Editing a minibinder against sporulation protein YabP

The target is sporulation protein YabP from Halobacteroidaceae.

Target sequence: MSKHQVRMDNRELLEIEGVIEVINFSDEQISLATELGPLLILGEDLNIQQLNLDNGELIVDGYINGLDYSQDDNGDGILSNLFK

Starting binder sequence: PLLRIVRVEVEFADGSVETILLVVPEREVPKYVSANGALRALRAVLRERPVKNEDVRVRAYADGEPEYYENIFRVVNNEPRLRTAQPLPRPLN

This is the structural model for those sequences.
Amino acid sequence: MSKHQVRMDNRELLEIEGVIEVINFSDEQISLATELGPLLILGEDLNIQQLNLDNGELIVDGYINGLDYSQDDNGDGILSNLFK
Amino acid sequence: PLLRIVRVEVEFADGSVETILLVVPEREVPKYVSANGALRALRAVLRERPVKNEDVRVRAYADGEPEYYENIFRVVNNEPRLRTAQPLPRPLN
Repeated sequence: MSKHQVRMDNRELLEIEGVIEVINFSDEQISLATELGPLLILGEDLNIQQLNLDNGELIVDGYINGLDYSQDDNGDGILSNLFK
Repeated sequence: PLLRIVRVEVEFADGSVETILLVVPEREVPKYVSANGALRALRAVLRERPVKNEDVRVRAYADGEPEYYENIFRVVNNEPRLRTAQPLPRPLN
């Protein structure tokens, strides 16, 4: 079973599983704790359509500009990934 | 464009309810009947009525609509964290 899944339709709808907590949210960003680490959602006119933390499900609509896991302090450099 | 009445009800753990009535253009109803709208309404109420540690339920709906939008926030030291957000049908549940 997956611990965390993200599906995105048309950069306008995100369906996310494995959400532990919504840290904060606004029209332009949503900060989450997930089973696989912190996730920052960046966008415009973001809206939480549904949230249920008992099953870890989150649905966001709006215009999606980015999904950013780099807030997790596992720190990969850009060029250092060439060694992998 | 038509104007709609939006009712936002903020229910505290003791069962008391603060009600906010808004008159907005119909196309703006989703700004208020939403998690963002609920958070803004809750923060406005919390500025006048601080909460130490409880769950607060925020329900929003536009007049004449058969459903409302419910958000439950856990509020600790007057800082809300969203727990639940969902559309619900009105009292036919």

All structures and outcomes here are computed predictions, and none has been confirmed by experiment.

Predicted binding after L82→K is far worse than that of the starting design, which remains the baseline. The binder's L82, on strand 5, nestles against the target's F25, I48 and L51. With lysine there, the binder cannot be placed reliably, probably because burying a charge among these nonpolar side chains is costly.

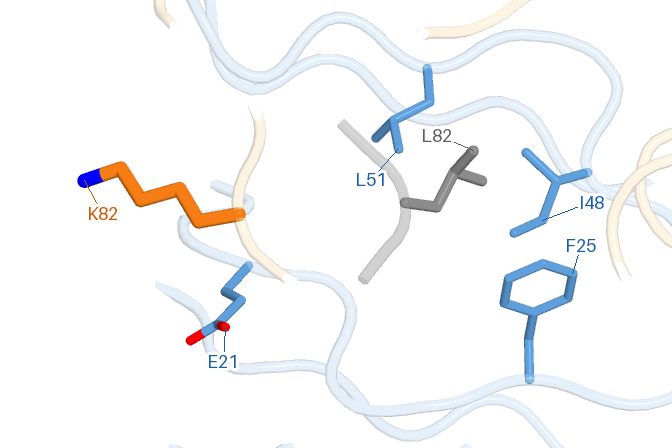
L82→K laid onto the baseline pose, with the old side chain gray, the new one orange, and target residues E21, F25, I48 and L51 blue. Each close-up shows one of several predicted models, with close polar atoms joined by dashes; the text follows the consensus of the predictions, so the two can differ.

Here I5→T is examined, and predicted binding is enhanced. Neither isoleucine nor the more polar threonine at this strand 1 position keeps hold of the target, so the contacts do not explain the gain. This candidate becomes the baseline.

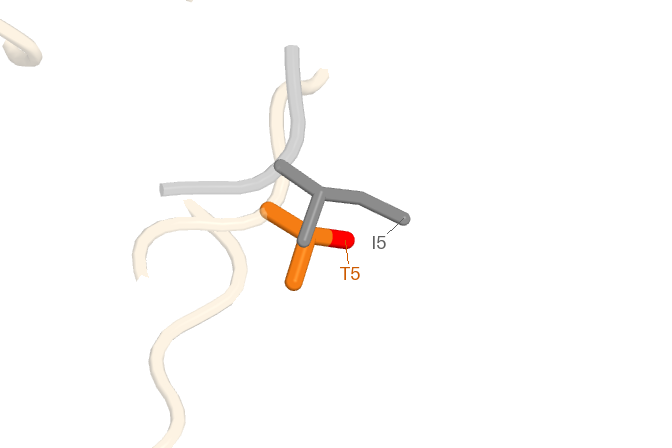
I5→T, with no target residue near enough to draw.

The binder bearing N71→A/T84→Q is expected to stick to the target better than the baseline, and both edits are kept. Position 71, on strand 4, has no lasting target contact either way, while position 84, on strand 5, still only grazes the target's L51. Elsewhere, the binder's A35 gains a backbone hydrogen bond to the target's N47. That may help, but neither edit can be credited alone.

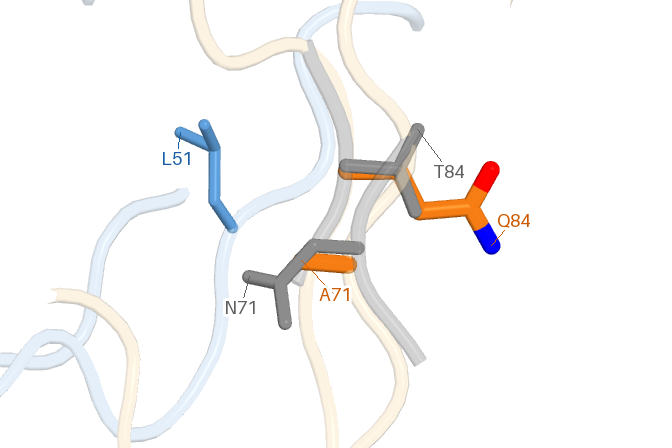
T84→Q and N71→A, shown with target residue L51.

For L39→Q/F73→Q/R81→V/Q84→K, the prediction is strongly unfavorable, and the baseline stands. The target's F25 still meets binder position 39 on helix 2, now polar, but loses the ring of F73 on strand 4. On strand 5, valine cannot keep R81's salt bridge to the target's E21. The binder's K84 reaches the target's N52, and its A35 trades the bond to N47 for contact with the target's I48. Poorer nonpolar cover for F25 is one plausible cause.

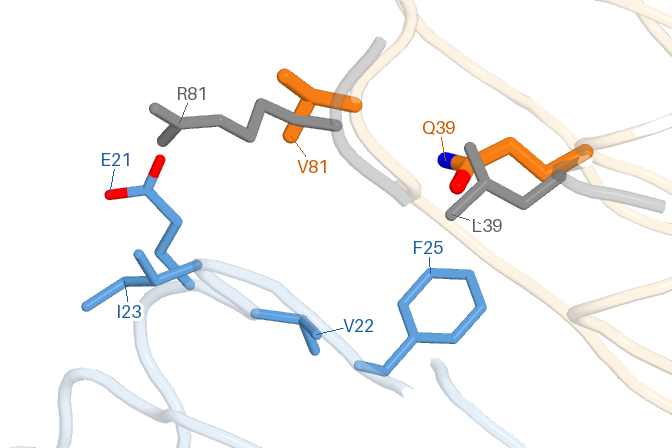
R81→V and L39→Q, with target residues E21, V22, I23 and F25.

I'd call F73→I/L82→A/R83→Q a heavy loser for predicted binding, and it is dropped. In the baseline, the binder's F73 and L82 both press against the target's F25, while its R83, on strand 5, pairs backbones with the target's L53 and forms a salt bridge to neighboring D54. This candidate has no dependable placement, so the new contacts are unknown, though shrinking the nonpolar side chains could hollow out the interface.

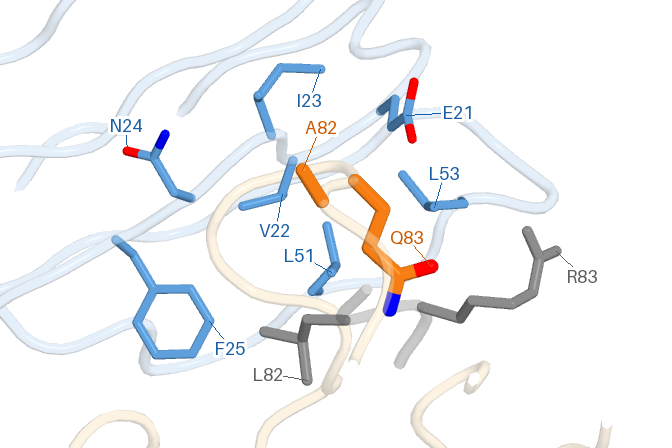
L82→A and R83→Q laid onto the baseline pose, with target residues including F25, L51 and L53.

Computed binding after R81→S is on par with that of the baseline, which is retained. The short serine gives up the salt bridge to the target's E21 and makes no stable contact in its place. This suggests that the bridge contributes little overall, as is common where water competes for charged groups.

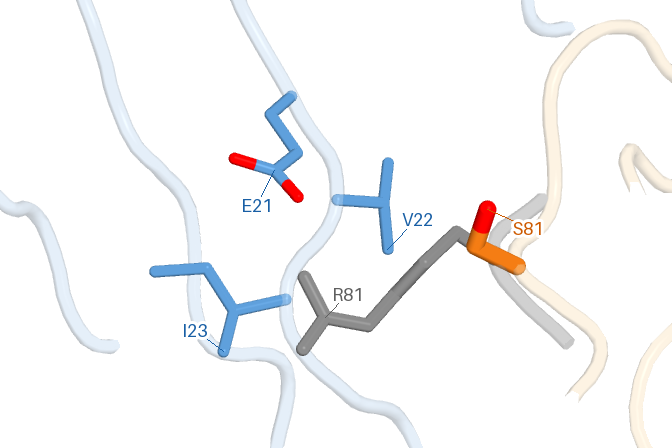
R81→S, with target residues E21, V22 and I23.

Next L21→A/P50→R/K52→E/Y61→L is examined, and modelled binding is enhanced, making this the baseline. Binder positions 21 and 61 lie on strands 2 and 3, and 50 and 52 are loop positions; none engages the target steadily before or after. The binder's R81 now rests against the target's I23, while its A35 and N36 lose hydrogen bonds to the target's N47 and D27, respectively. These mixed changes offer no clear explanation.

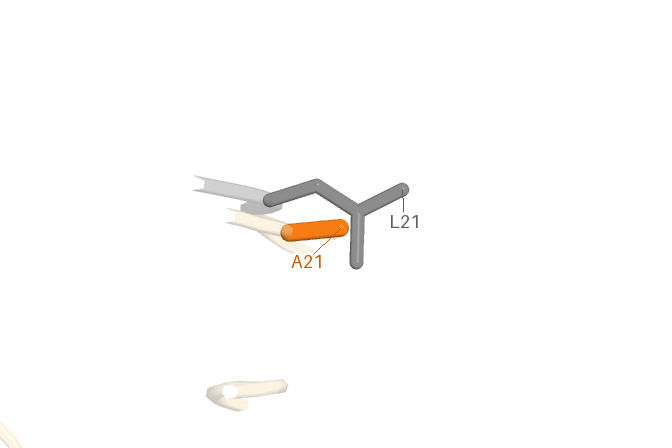
L21→A, with no target residue within drawing range.

The binder bearing F73→V/L82→K/Q86→D is predicted to stick far worse than the baseline and is discarded. It loses an aromatic partner for the target's F25 and again puts lysine where leucine met the target's F25, I48 and L51. The binder's Q86, on strand 5, had only brushed the target's Q49 and Q50. No trustworthy pose emerges, and the earlier result for L82→K suggests that this edit could be enough.

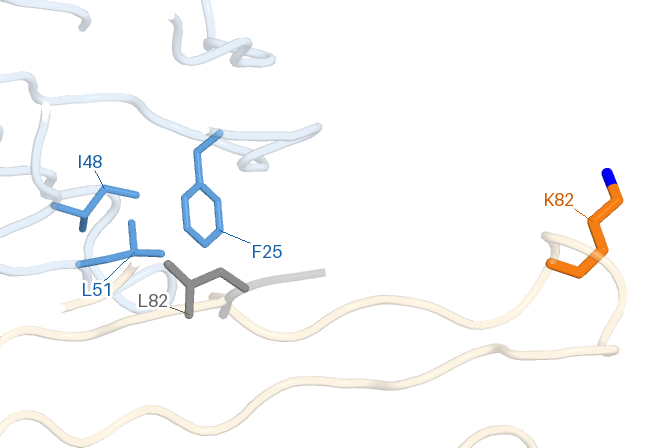
L82→K laid onto the baseline pose, with target residues F25, I48 and L51.

For S34→Q/N36→Y, the computed effect is unfavorable, so neither edit is kept. In a binder loop, Q34 leans on the target's N47, which serine hardly reached. On helix 2, Y36 keeps asparagine's contacts with the target's F25 and S26 and adds D27. The binder's A35 also picks up the target's N47 and I48. The added contacts do not account for the decline, though the bulkier side chains may fit awkwardly.

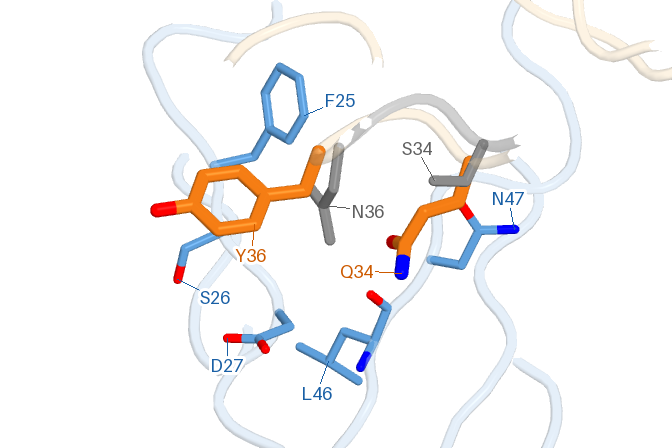
N36→Y and S34→Q, with target residues F25, S26, D27, L46 and N47.

I'd call S34→L/A35→V/L39→N/R83→A a loser for predicted binding by a wide margin, leaving the baseline unchanged. The binder's V35 and N39, on helix 2, still touch the target's F25, but F73 no longer does. The binder's A83 keeps the backbone bond to the target's L53 without arginine's packing, and its R81 stops resting against the target's I23. These losses seem to outweigh a closer fit of binder L34 to target N47 and a new salt bridge from binder K31 to target D27.

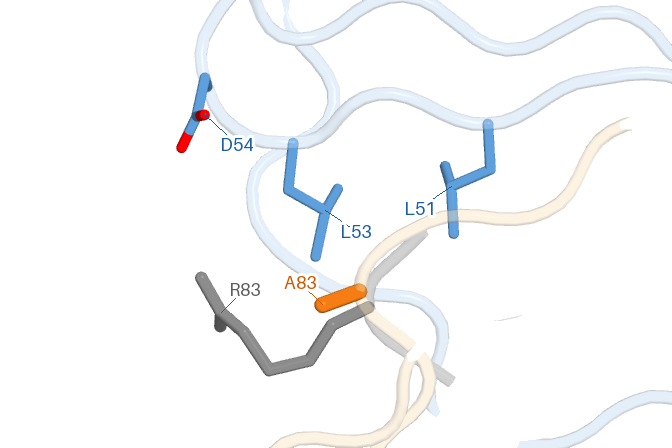
R83→A, with target residues L51, L53 and D54.

Modelled binding after Y69→S/L82→V/Q84→V is far worse than that of the baseline, which stays. On strand 4, serine loses Y69's hydrogen bond to the backbone of the target's I48. The binder's V82 also lets go of I48, touching the target's V22 along with F25 and L51, while position 84 still just skims L51. Leaving I48 less covered may be the cost.

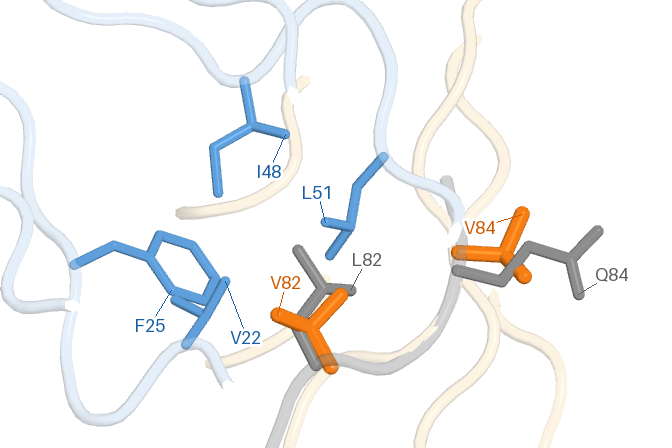
L82→V and Q84→V, with target residues V22, F25, I48 and L51.

Here Y69→W/R81→W/R83→I is examined. Predicted binding is greatly diminished, and the edits are set aside. The binder's W69 loses the hydrogen bond to the target's I48. Its W81 and I83 still lie against the target's I23 and L53, respectively, but the bonds to those backbones vanish, as does the salt bridge to the target's E21. Although binder N36 regains its bond to target D27, weaker anchoring to the target backbone is a likely contributor.

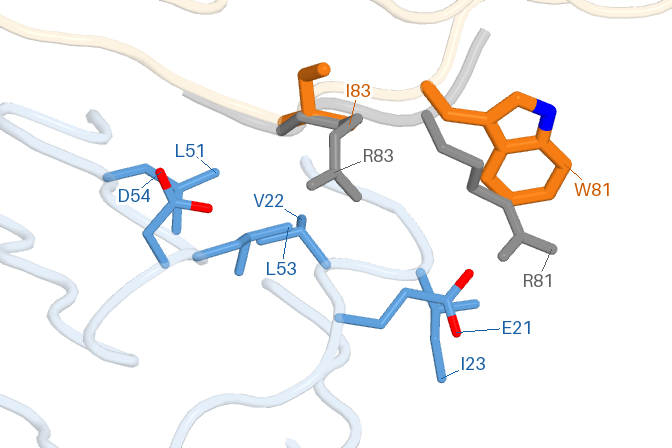
R81→W and R83→I, with target residues including E21, I23 and L53.

The binder bearing Y69→A/R81→Q/L82→I is expected to stick far worse than the baseline and is not adopted. Alanine loses the bond to the target's I48, and glutamine replaces the salt bridge to the target's E21 with a hydrogen bond and packing. Like valine before it, I82 meets the target's V22 instead of I48, perhaps because both branch closer to the backbone than leucine does. The pose also shifts, making the causes harder to separate.

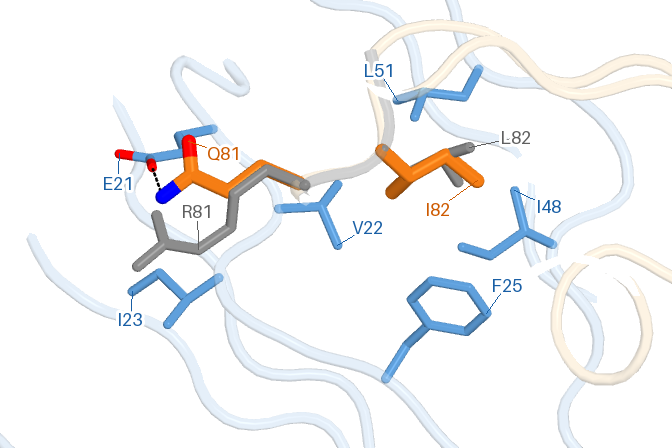
L82→I and R81→Q, with target residues including E21, V22, F25 and I48.

For N36→L/L82→V/A85→I, the prediction is unfavorable, and the baseline holds. The binder's L36 adds contact with the target's D27. On strand 5, I85 keeps alanine's backbone bond to the target's L51 and adds packing against I48, Q50 and L51. Once more, the binder's V82 exchanges the target's I48 for V22. Contacts with I48 from the binder's I85 and A35 may compensate only partly.

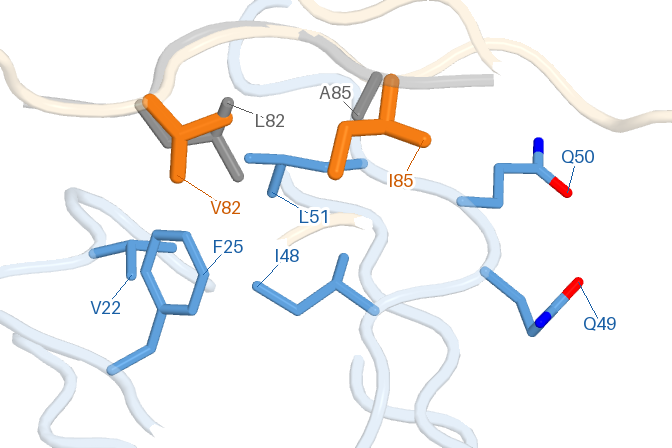
L82→V and A85→I, with target residues including V22, I48, Q50 and L51.

I'd call V23→L neutral for predicted binding, and it is not carried forward. This binder position on strand 2 has no persistent target contact with either side chain, which fits a conservative swap having little effect.

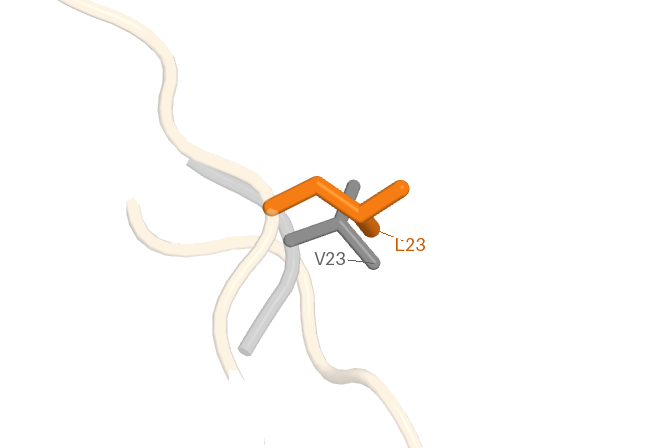
V23→L, with no target residue close enough to show.

Predicted binding after Y69→F is on par with that of the baseline, so tyrosine stays. Removing the hydroxyl removes the hydrogen bond to the target's I48, leaving the ring lightly touching I48 and Q49. That bond therefore appears dispensable. The earlier losses with serine, alanine or tryptophan here could reflect side chain size or the accompanying edits.

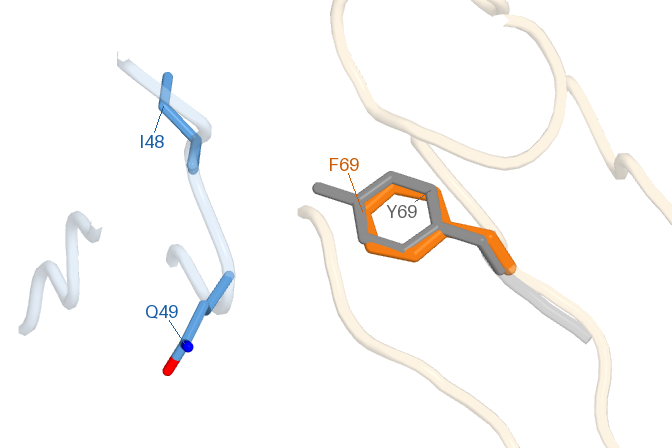
Y69→F, with target residues I48 and Q49.

Now R27→S/Q84→F/A85→G is examined. Computed binding is enhanced, and all three edits are kept. Where glutamine only grazed the target's L51, the binder's F84 lies against the target's N52 and D54. Its G85 preserves the backbone bond to L51, which needs no side chain, and its R81 adds packing against the target's E21. Binder position 27, on helix 1, has no lasting target contact either way. The broad ring of F84 may supply the gain, but no candidate isolates it.

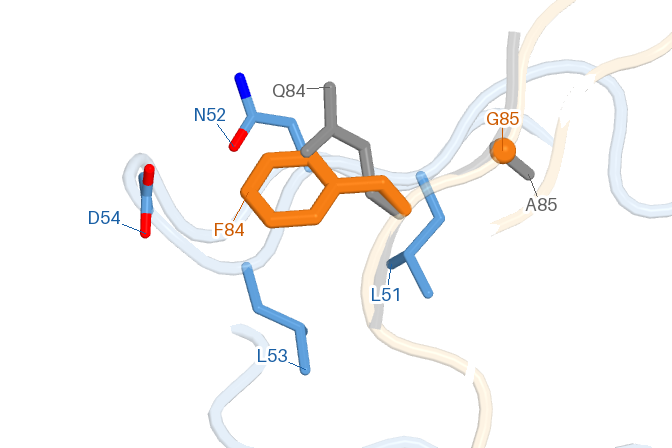
A85→G and Q84→F, with target residues L51, N52, L53 and D54.

This last candidate is the best overall, with a confidently modelled interface and far better predicted binding than the start. Relative to the starting sequence, it carries I5→T/L21→A/R27→S/P50→R/K52→E/Y61→L/N71→A/T84→F/A85→G.

Final binder sequence: PLLRTVRVEVEFADGSVETIALVVPESEVPKYVSANGALRALRAVLRERRVENEDVRVRALADGEPEYYEAIFRVVNNEPRLRFGQPLPRPLN

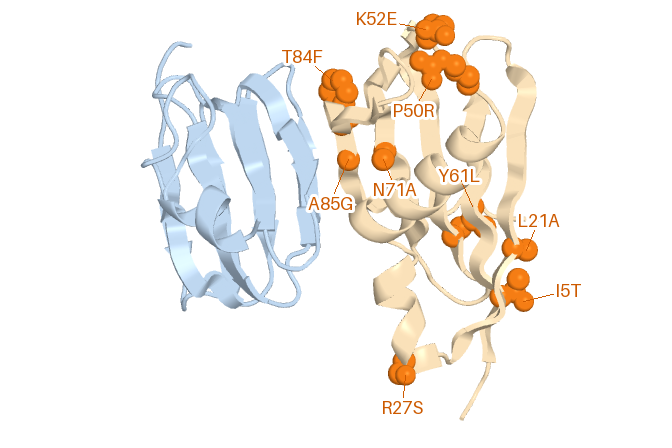
The whole final complex, with the target pale blue, the binder pale orange, and side chains that differ from the start as orange spheres.

The predictions favor a binder that covers the target's nonpolar patch of F25, I48 and L51. Leucine at binder position 82 has the clearest support: lysine alone causes a large loss, and every candidate with alanine, valine or isoleucine there falls behind, though always alongside other edits. The binder's A35, N36, L39 and F73 surround F25. Grouped edits suggest keeping 35 and 36 compact, 39 nonpolar and 73 aromatic.

The favored designs also bond backbone to backbone from binder positions 83 and 85 to the target's L53 and L51. Arginine at 83 adds packing, glycine suffices at 85, and an aromatic ring at 84 appears welcome. The charge of the binder's R81 and the hydroxyl of its Y69 can each go at little predicted cost, while edits without direct target contact, such as I5→T, can help. Above all, the predictions argue against putting charge into the nonpolar patch, uncovering the target's F25 or I48, or breaking the backbone pairing along the binder's strand 5.